Researcher: The target is ribosomal protein uL5 from Anaeromyxobacter sp., part of the large subunit. The site spans strands, neighbouring loops and a few helical residues.

Target sequence: MAARLKERYDKQLRAELMKELGFANPMQAPRLEKIVVNMGLGEAINNGKIIDASVEQLAAITGQKPVVTRARKSIANFKLRQGQSIGAMVTLRGDRMYEFFDRLVSIALPRVRDFKGVSPKAFDGKGNYTLGVREQIIFPEINYDKVEKIKGLNITVVTTARNDEEGRALLRHLGMPFRQ

Starting nanobody binder: QVQLVESGGGMVQPGGSLRLSCAASGFTFRVAEMSWVRRAPGKGPEWVSTIIGLAHWTSYAESVEGRFTISRDNAKNTLYLQMNSLKPEDTALYYCAKTTGTRDDRLDIYWGQGTQVTVSS

Modelled complex:
Amino acid sequence: MAARLKERYDKQLRAELMKELGFANPMQAPRLEKIVVNMGLGEAINNGKIIDASVEQLAAITGQKPVVTRARKSIANFKLRQGQSIGAMVTLRGDRMYEFFDRLVSIALPRVRDFKGVSPKAFDGKGNYTLGVREQIIFPEINYDKVEKIKGLNITVVTTARNDEEGRALLRHLGMPFRQ
Amino acid sequence: QVQLVESGGGMVQPGGSLRLSCAASGFTFRVAEMSWVRRAPGKGPEWVSTIIGLAHWTSYAESVEGRFTISRDNAKNTLYLQMNSLKPEDTALYYCAKTTGTRDDRLDIYWGQGTQVTVSS
């Protein structure tokens, strides 16, 4: 069964985006490509134990096993061992991507204390959006009583949009609660 | 091409303050996860602080919490570290790091050249 948000995009939102953005060809309409969820914080440089907890929590949040992220290249004047674990990430595509986005905007974000919306300006110039979440506990999949340390998430929504205007329109139609 | 250039280091007496800057280019700064990492003489790298997104989330090592403040100016593509109540133990080469691969399936870590902070009488 396809994710409800994916079905809504296919049956309704794509056409609405075409009208708003002035496209005649459905293939021009922006769509979600992937979502990258990263708990890759620099603190893992000193404490590899947080990697295990991050993997477990990220798997619970996304329903997919994370990849442990590692130092790939040192450019600096000191050594960080190549391959040292520095965080965890999940790349979501297809149905899991749409299901995650739906839970994010419908359940998790409303749980943020004093939530007033997310910045409409956190686009990269090419229609991709990044959201910083201060506390993983806003996700209902996380058992608050078992959390030893509150951690932030970096959530990147990658789209096929050509520019930020198209990306913003896409995410707004999908339910992203932009401020103003 | 990612470039990170740290500045603002120097010599300061215990209890003093310094503000470090990191000029960033070659990537979309405002969406990047950025960190400060330091390396004391004879020691390995030590994470200091991280800031995510539009400064929605900050985190600090226990040893600097309450004394250091990470911030960013997305209009100037600049990362900052305000260091107050400096101690001799804070003596280190301080590096700016970009820790997220927002367009990659792999996480890449990019480092600057570092700026020296020396705290001594």

Modeller: All structures and outcomes here are computed, not measured. Numbering is sequential along each chain and follows no antibody scheme.

Researcher: Does G101I, in CDR3, hurt or help binding?

Modeller: It is predicted to help, and becomes the running best. The starting binder has no reliable placement, whereas this variant settles with Ile101 against target Val36. Replacing glycine plausibly adds a hydrophobic contact and steadies the loop.

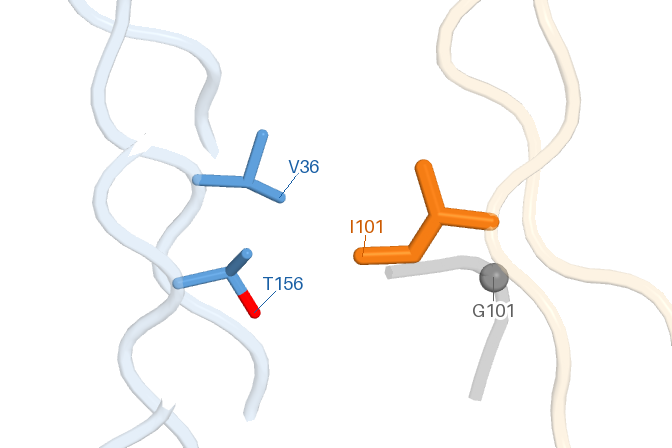
G101I near target Val36 and Thr156, with the old side chain gray, the new one orange and target residues blue. Only one of the repeated predictions is pictured each time, with dashes for its possible hydrogen bonds; a bond that most other predictions lack is treated as absent in the text.

Researcher: Do E33L and T102W undermine what the running best does well?

Modeller: Yes, predicted binding is far worse, so both are dropped. Binder Glu33 in CDR1 grazes target Asn38, Leu41 and Asn154, while Thr102 in CDR3 grazes target Arg72. The variant cannot be placed reliably. Lost polarity or added bulk could be responsible.

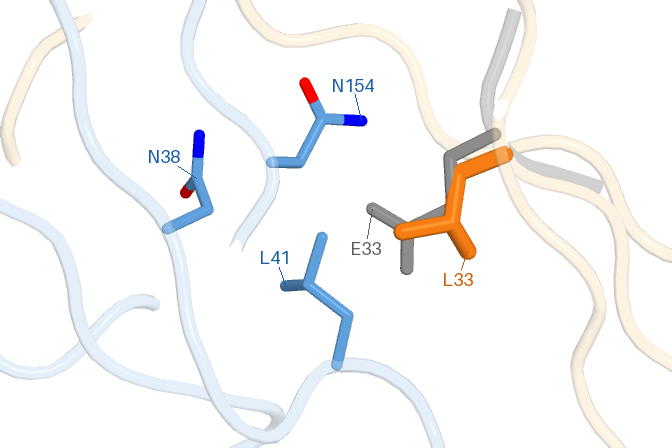
E33L beside target Asn38, Leu41 and Asn154.

Researcher: How does V31Y with D105Q compare in affinity?

Modeller: It falls far short in the predictions and is set aside. Binder Val31 in CDR1 rests on target Ala122 and Thr130; Asp105 in CDR3 forms salt bridges with target Lys34 and Arg93 and touches Thr91. No dependable pose remains. Neutral glutamine cannot make those bridges, and tyrosine may crowd its neighbours, but neither edit is isolated.

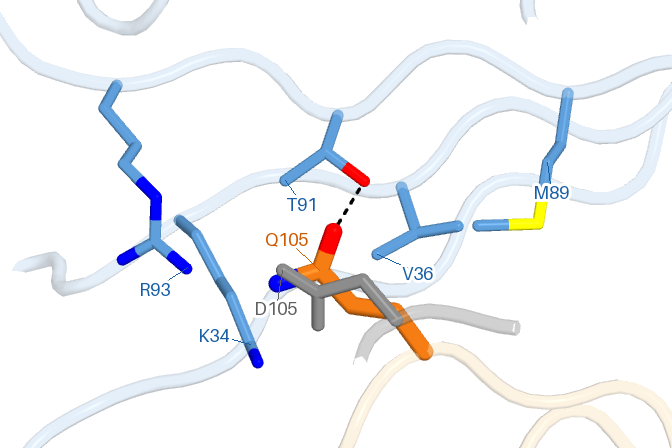
D105Q beside target Lys34, Thr91 and Arg93.

Researcher: Suppose CDR3 carries T99Y and I109W. Is the binder poorer?

Modeller: No, it is predicted to be slightly better, and both carry forward. Tyr99 keeps threonine's contact with target Leu41 and adds hydrogen bonds to Asn38 and Asn154. Trp109 keeps target Ile86 and also reaches Leu41 and Gly42. Losses elsewhere, including binder Tyr95's hydrogen bond to target Asn77, may offset the larger rings' reach.

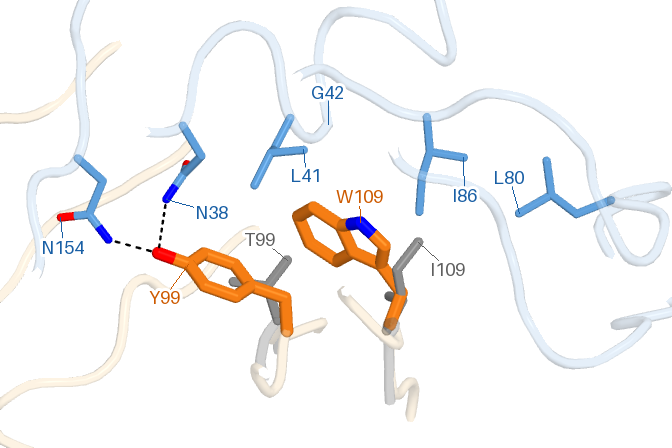
T99Y and I109W among target Asn38, Leu41, Gly42, Ile86 and Asn154.

Researcher: Is R30Y with I101M likely to strengthen binding?

Modeller: No, the pair is expected to weaken it and is not kept. Binder Arg30 in CDR1 bonds to target Phe123's backbone and pairs with Asp164, while Ile101 sits on target Val36. Afterwards the binder's placement is uncertain, so contacts cannot show which edit is responsible.

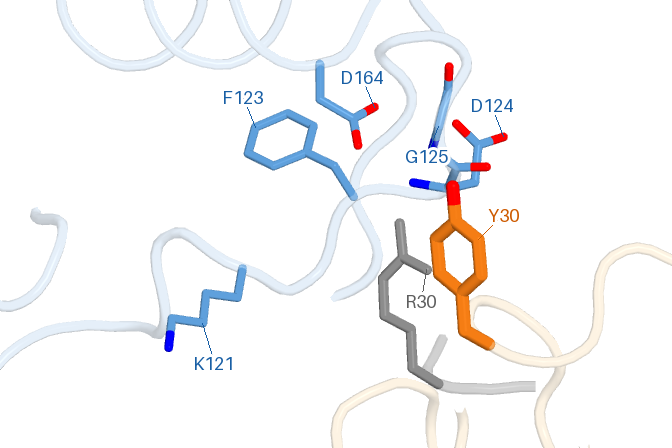
R30Y near target Lys121, Phe123 and Asp164.

Researcher: Do I52A and H56T, in CDR2, hurt or help?

Modeller: They help predicted binding greatly, giving the new running best. Ile52 lies against target Gly132, and His56 just brushes target Arg179. Afterwards Ala52 only grazes target Asn154, while Thr56 meets Gly132 and makes a backbone hydrogen bond to target Arg134. Binder Trp57 also reaches Gly132, losing its own bond to Arg134. Together, the smaller residues may let the loop sit closer to this strand.

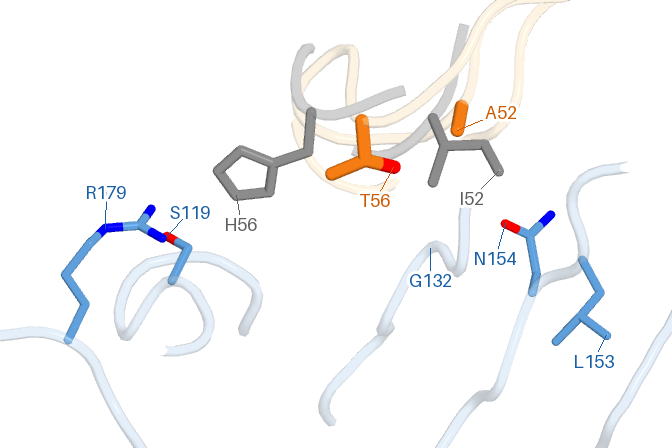
I52A and H56T near target Gly132, Asn154 and Arg179.

Researcher: Does W109Y undermine that design?

Modeller: Probably, though the prediction leaves some doubt; Trp109 stays. In the running best it only skims target Ile75 and Leu80. Tyr109 touches target Ile86 and hydrogen-bonds to Leu41's backbone, so the contacts do not explain the result.

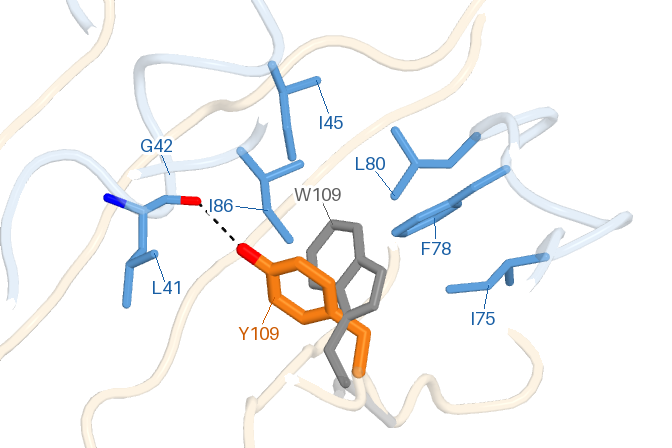
W109Y among target Leu41, Ile75, Leu80 and Ile86.

Researcher: How does W57F with Y99T compare with the running best?

Modeller: Its predicted affinity falls short, so neither is adopted. Trp57 lies against target Gly132, Arg134 and Gly152 and hydrogen-bonds to Leu153's backbone. Phe57 covers that patch but, lacking a ring NH, makes no such bond. Thr99 retains little of tyrosine's contact with target Leu41. This pair alone cannot separate the two effects.

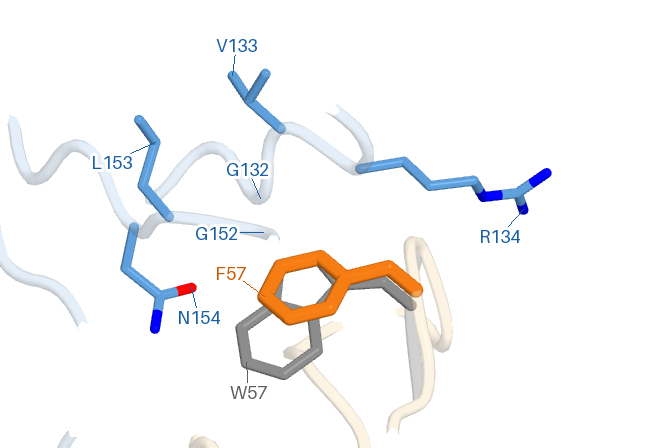
W57F beside target Gly132, Arg134, Gly152 and Leu153.

Researcher: Suppose D108M is present in CDR3. Does binding suffer?

Modeller: Yes, it is modelled as poorer, and Asp108 stays. Aspartate only grazes target Arg72, and methionine finds no steady partner. Losing a negative charge near arginine might matter, though so faint a contact is thin evidence.

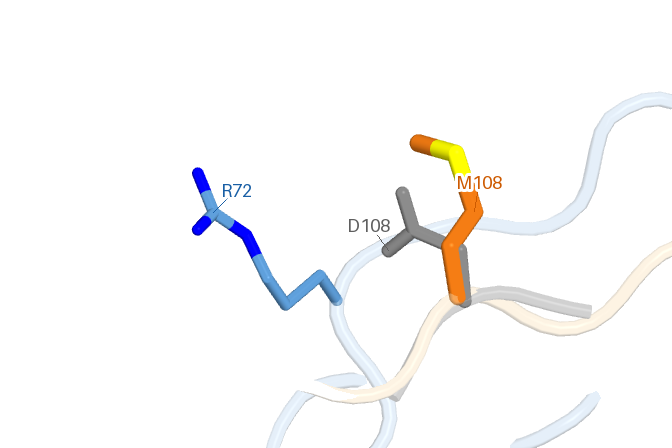
D108M near target Arg72.

Researcher: Are W57M and L107M likely to strengthen binding?

Modeller: No, they are predicted to weaken it and are discarded. Of tryptophan's target partners, Met57 keeps only Arg134. In CDR3, Leu107 contacts target Leu41, Thr69 and Ile86; Met107 trades Ile86 for Asn38 and Met89. Losing the broad ring and its hydrogen bond is a plausible cause, but L107M may contribute.

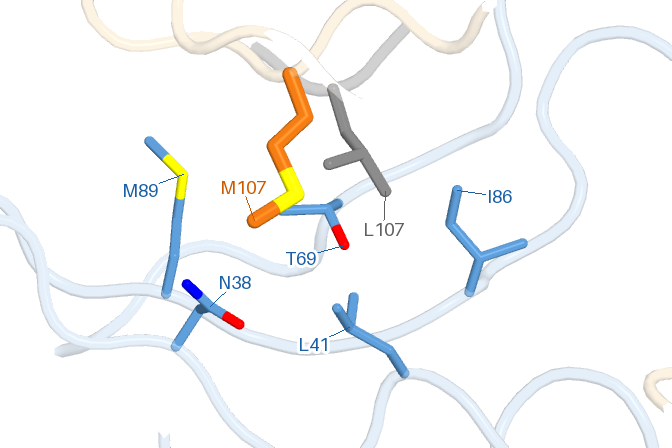
L107M among target Asn38, Leu41, Thr69, Ile86 and Met89.

Researcher: Does Y99T alone hurt or help?

Modeller: Neither: computed binding is about the same, and Tyr99 stays. Its contact with target Leu41 fades with threonine at little apparent cost. That points to W57F as the likelier liability in their earlier pairing.

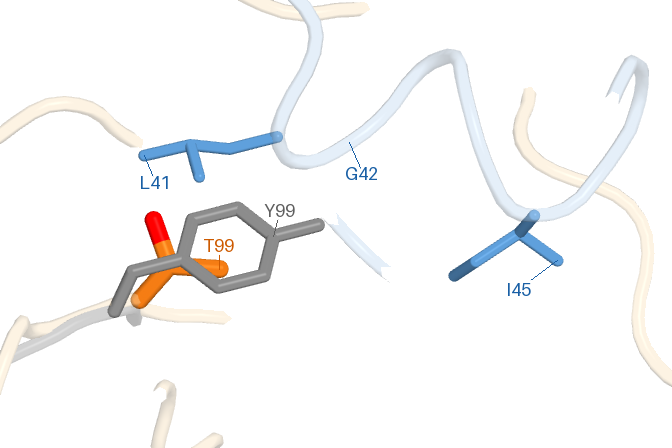
Y99T near target Leu41, Gly42 and Ile45.

Researcher: Do I101Y and D105M undermine the running best?

Modeller: Yes, predicted binding worsens, and both are dropped. Ile101 touches target Val36 and Met89; Tyr101 keeps Met89 but leaves Val36 and hydrogen-bonds to target Asn38. Met105 preserves aspartate's contacts with target Met89 and Thr91 but loses both salt bridges. Both variants lacking Asp105 fare worse, suggesting its charge matters, although each carries another edit.

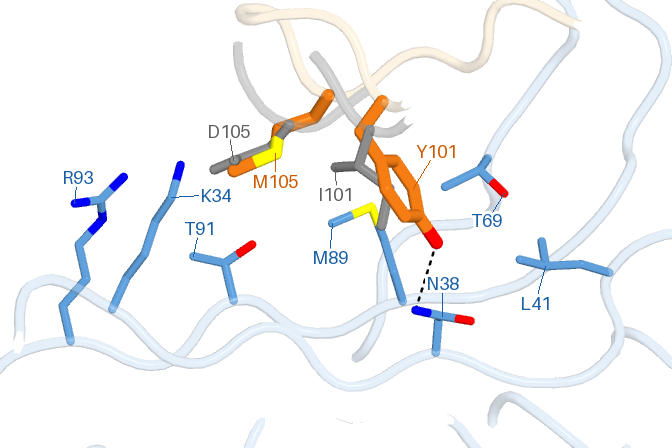
I101Y and D105M among target Lys34, Asn38, Met89, Thr91 and Arg93.

Researcher: How does R103Y, in CDR3, compare?

Modeller: It trails the running best in predicted affinity, so Arg103 remains. Arginine brushes target Lys34, and tyrosine brushes Lys34 and Arg93. These marginal contacts offer no clear explanation.

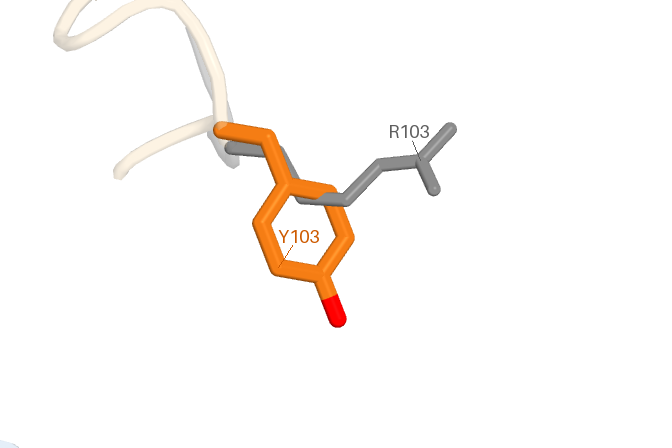
R103Y, with no target residue close enough to be drawn.

Researcher: Suppose the edit is R30V. Is the binder poorer?

Modeller: No, it is predicted to be about as good, and the running best stands. Arg30 here hydrogen-bonds to the backbones of target Lys121 and Phe123, which valine scarcely reaches. Those bonds therefore seem dispensable.

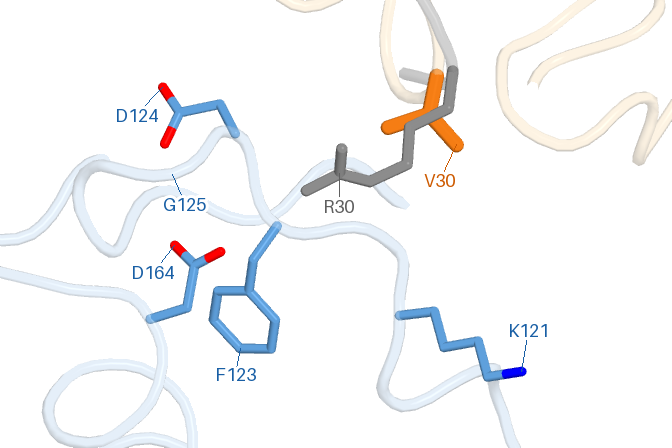
R30V near target Lys121 and Phe123.

Researcher: Is R30S likely to strengthen binding?

Modeller: No, a slight weakening is predicted, so Arg30 stays. Serine loses the same bonds and has no steady target contact. Since valine is tolerated, a little bulk may count for more here than hydrogen bonding.

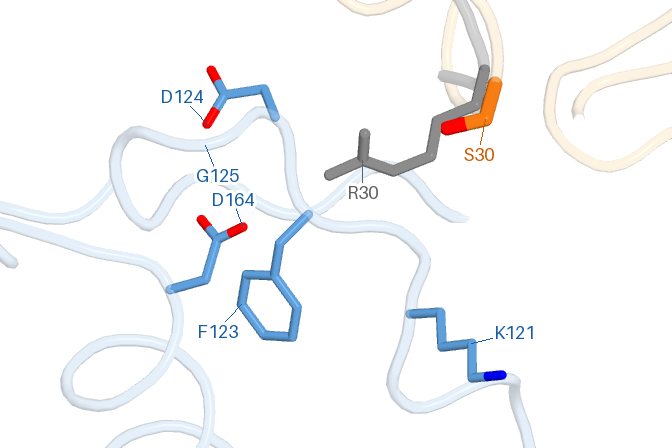
R30S near target Lys121 and Phe123.

Researcher: Which design is best overall?

Modeller: The one carrying I52A, H56T, T99Y, G101I and I109W. It is predicted to bind far better than the start, with moderate confidence in its interface.

Final sequence: QVQLVESGGGMVQPGGSLRLSCAASGFTFRVAEMSWVRRAPGKGPEWVSTIAGLATWTSYAESVEGRFTISRDNAKNTLYLQMNSLKPEDTALYYCAKYTITRDDRLDWYWGQGTQVTVSS

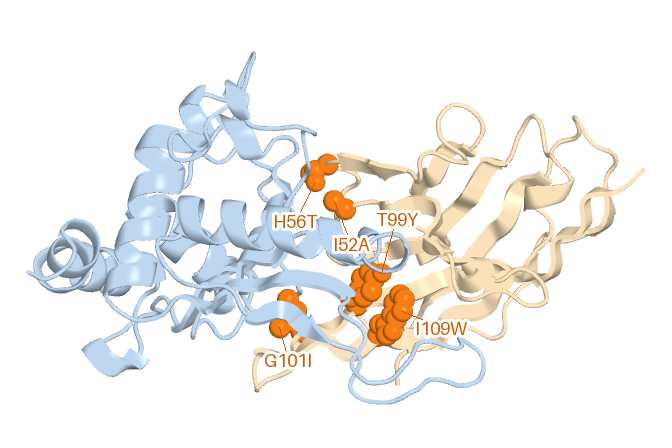
The final complex, with the target pale blue, the binder pale orange and side chains that differ from the start as orange spheres.

Researcher: What does this target want from a binder?

Modeller: In CDR3, the predictions favor hydrophobic Ile101 against target Val36 and Met89, and acidic Asp105 facing target Lys34 and Arg93, with Leu107 covering target Leu41, Thr69 and Ile86. In CDR2, they favor small residues at 52 and 56 together, and tryptophan at 57 for both surface and a hydrogen bond. The framework participates too: Val37, Tyr95 and Trp111 meet target Phe78, though no variant tests them.

Binder position 30 tolerates valine, and 99 tolerates threonine. The predictions discourage removing Asp105's charge or shrinking Trp57, both inferred from paired edits, and strongly disfavor E33L with T102W. Faint contact does not make a position free to change: Arg103, Asp108 and probably Trp109 are preferred over the replacements tried.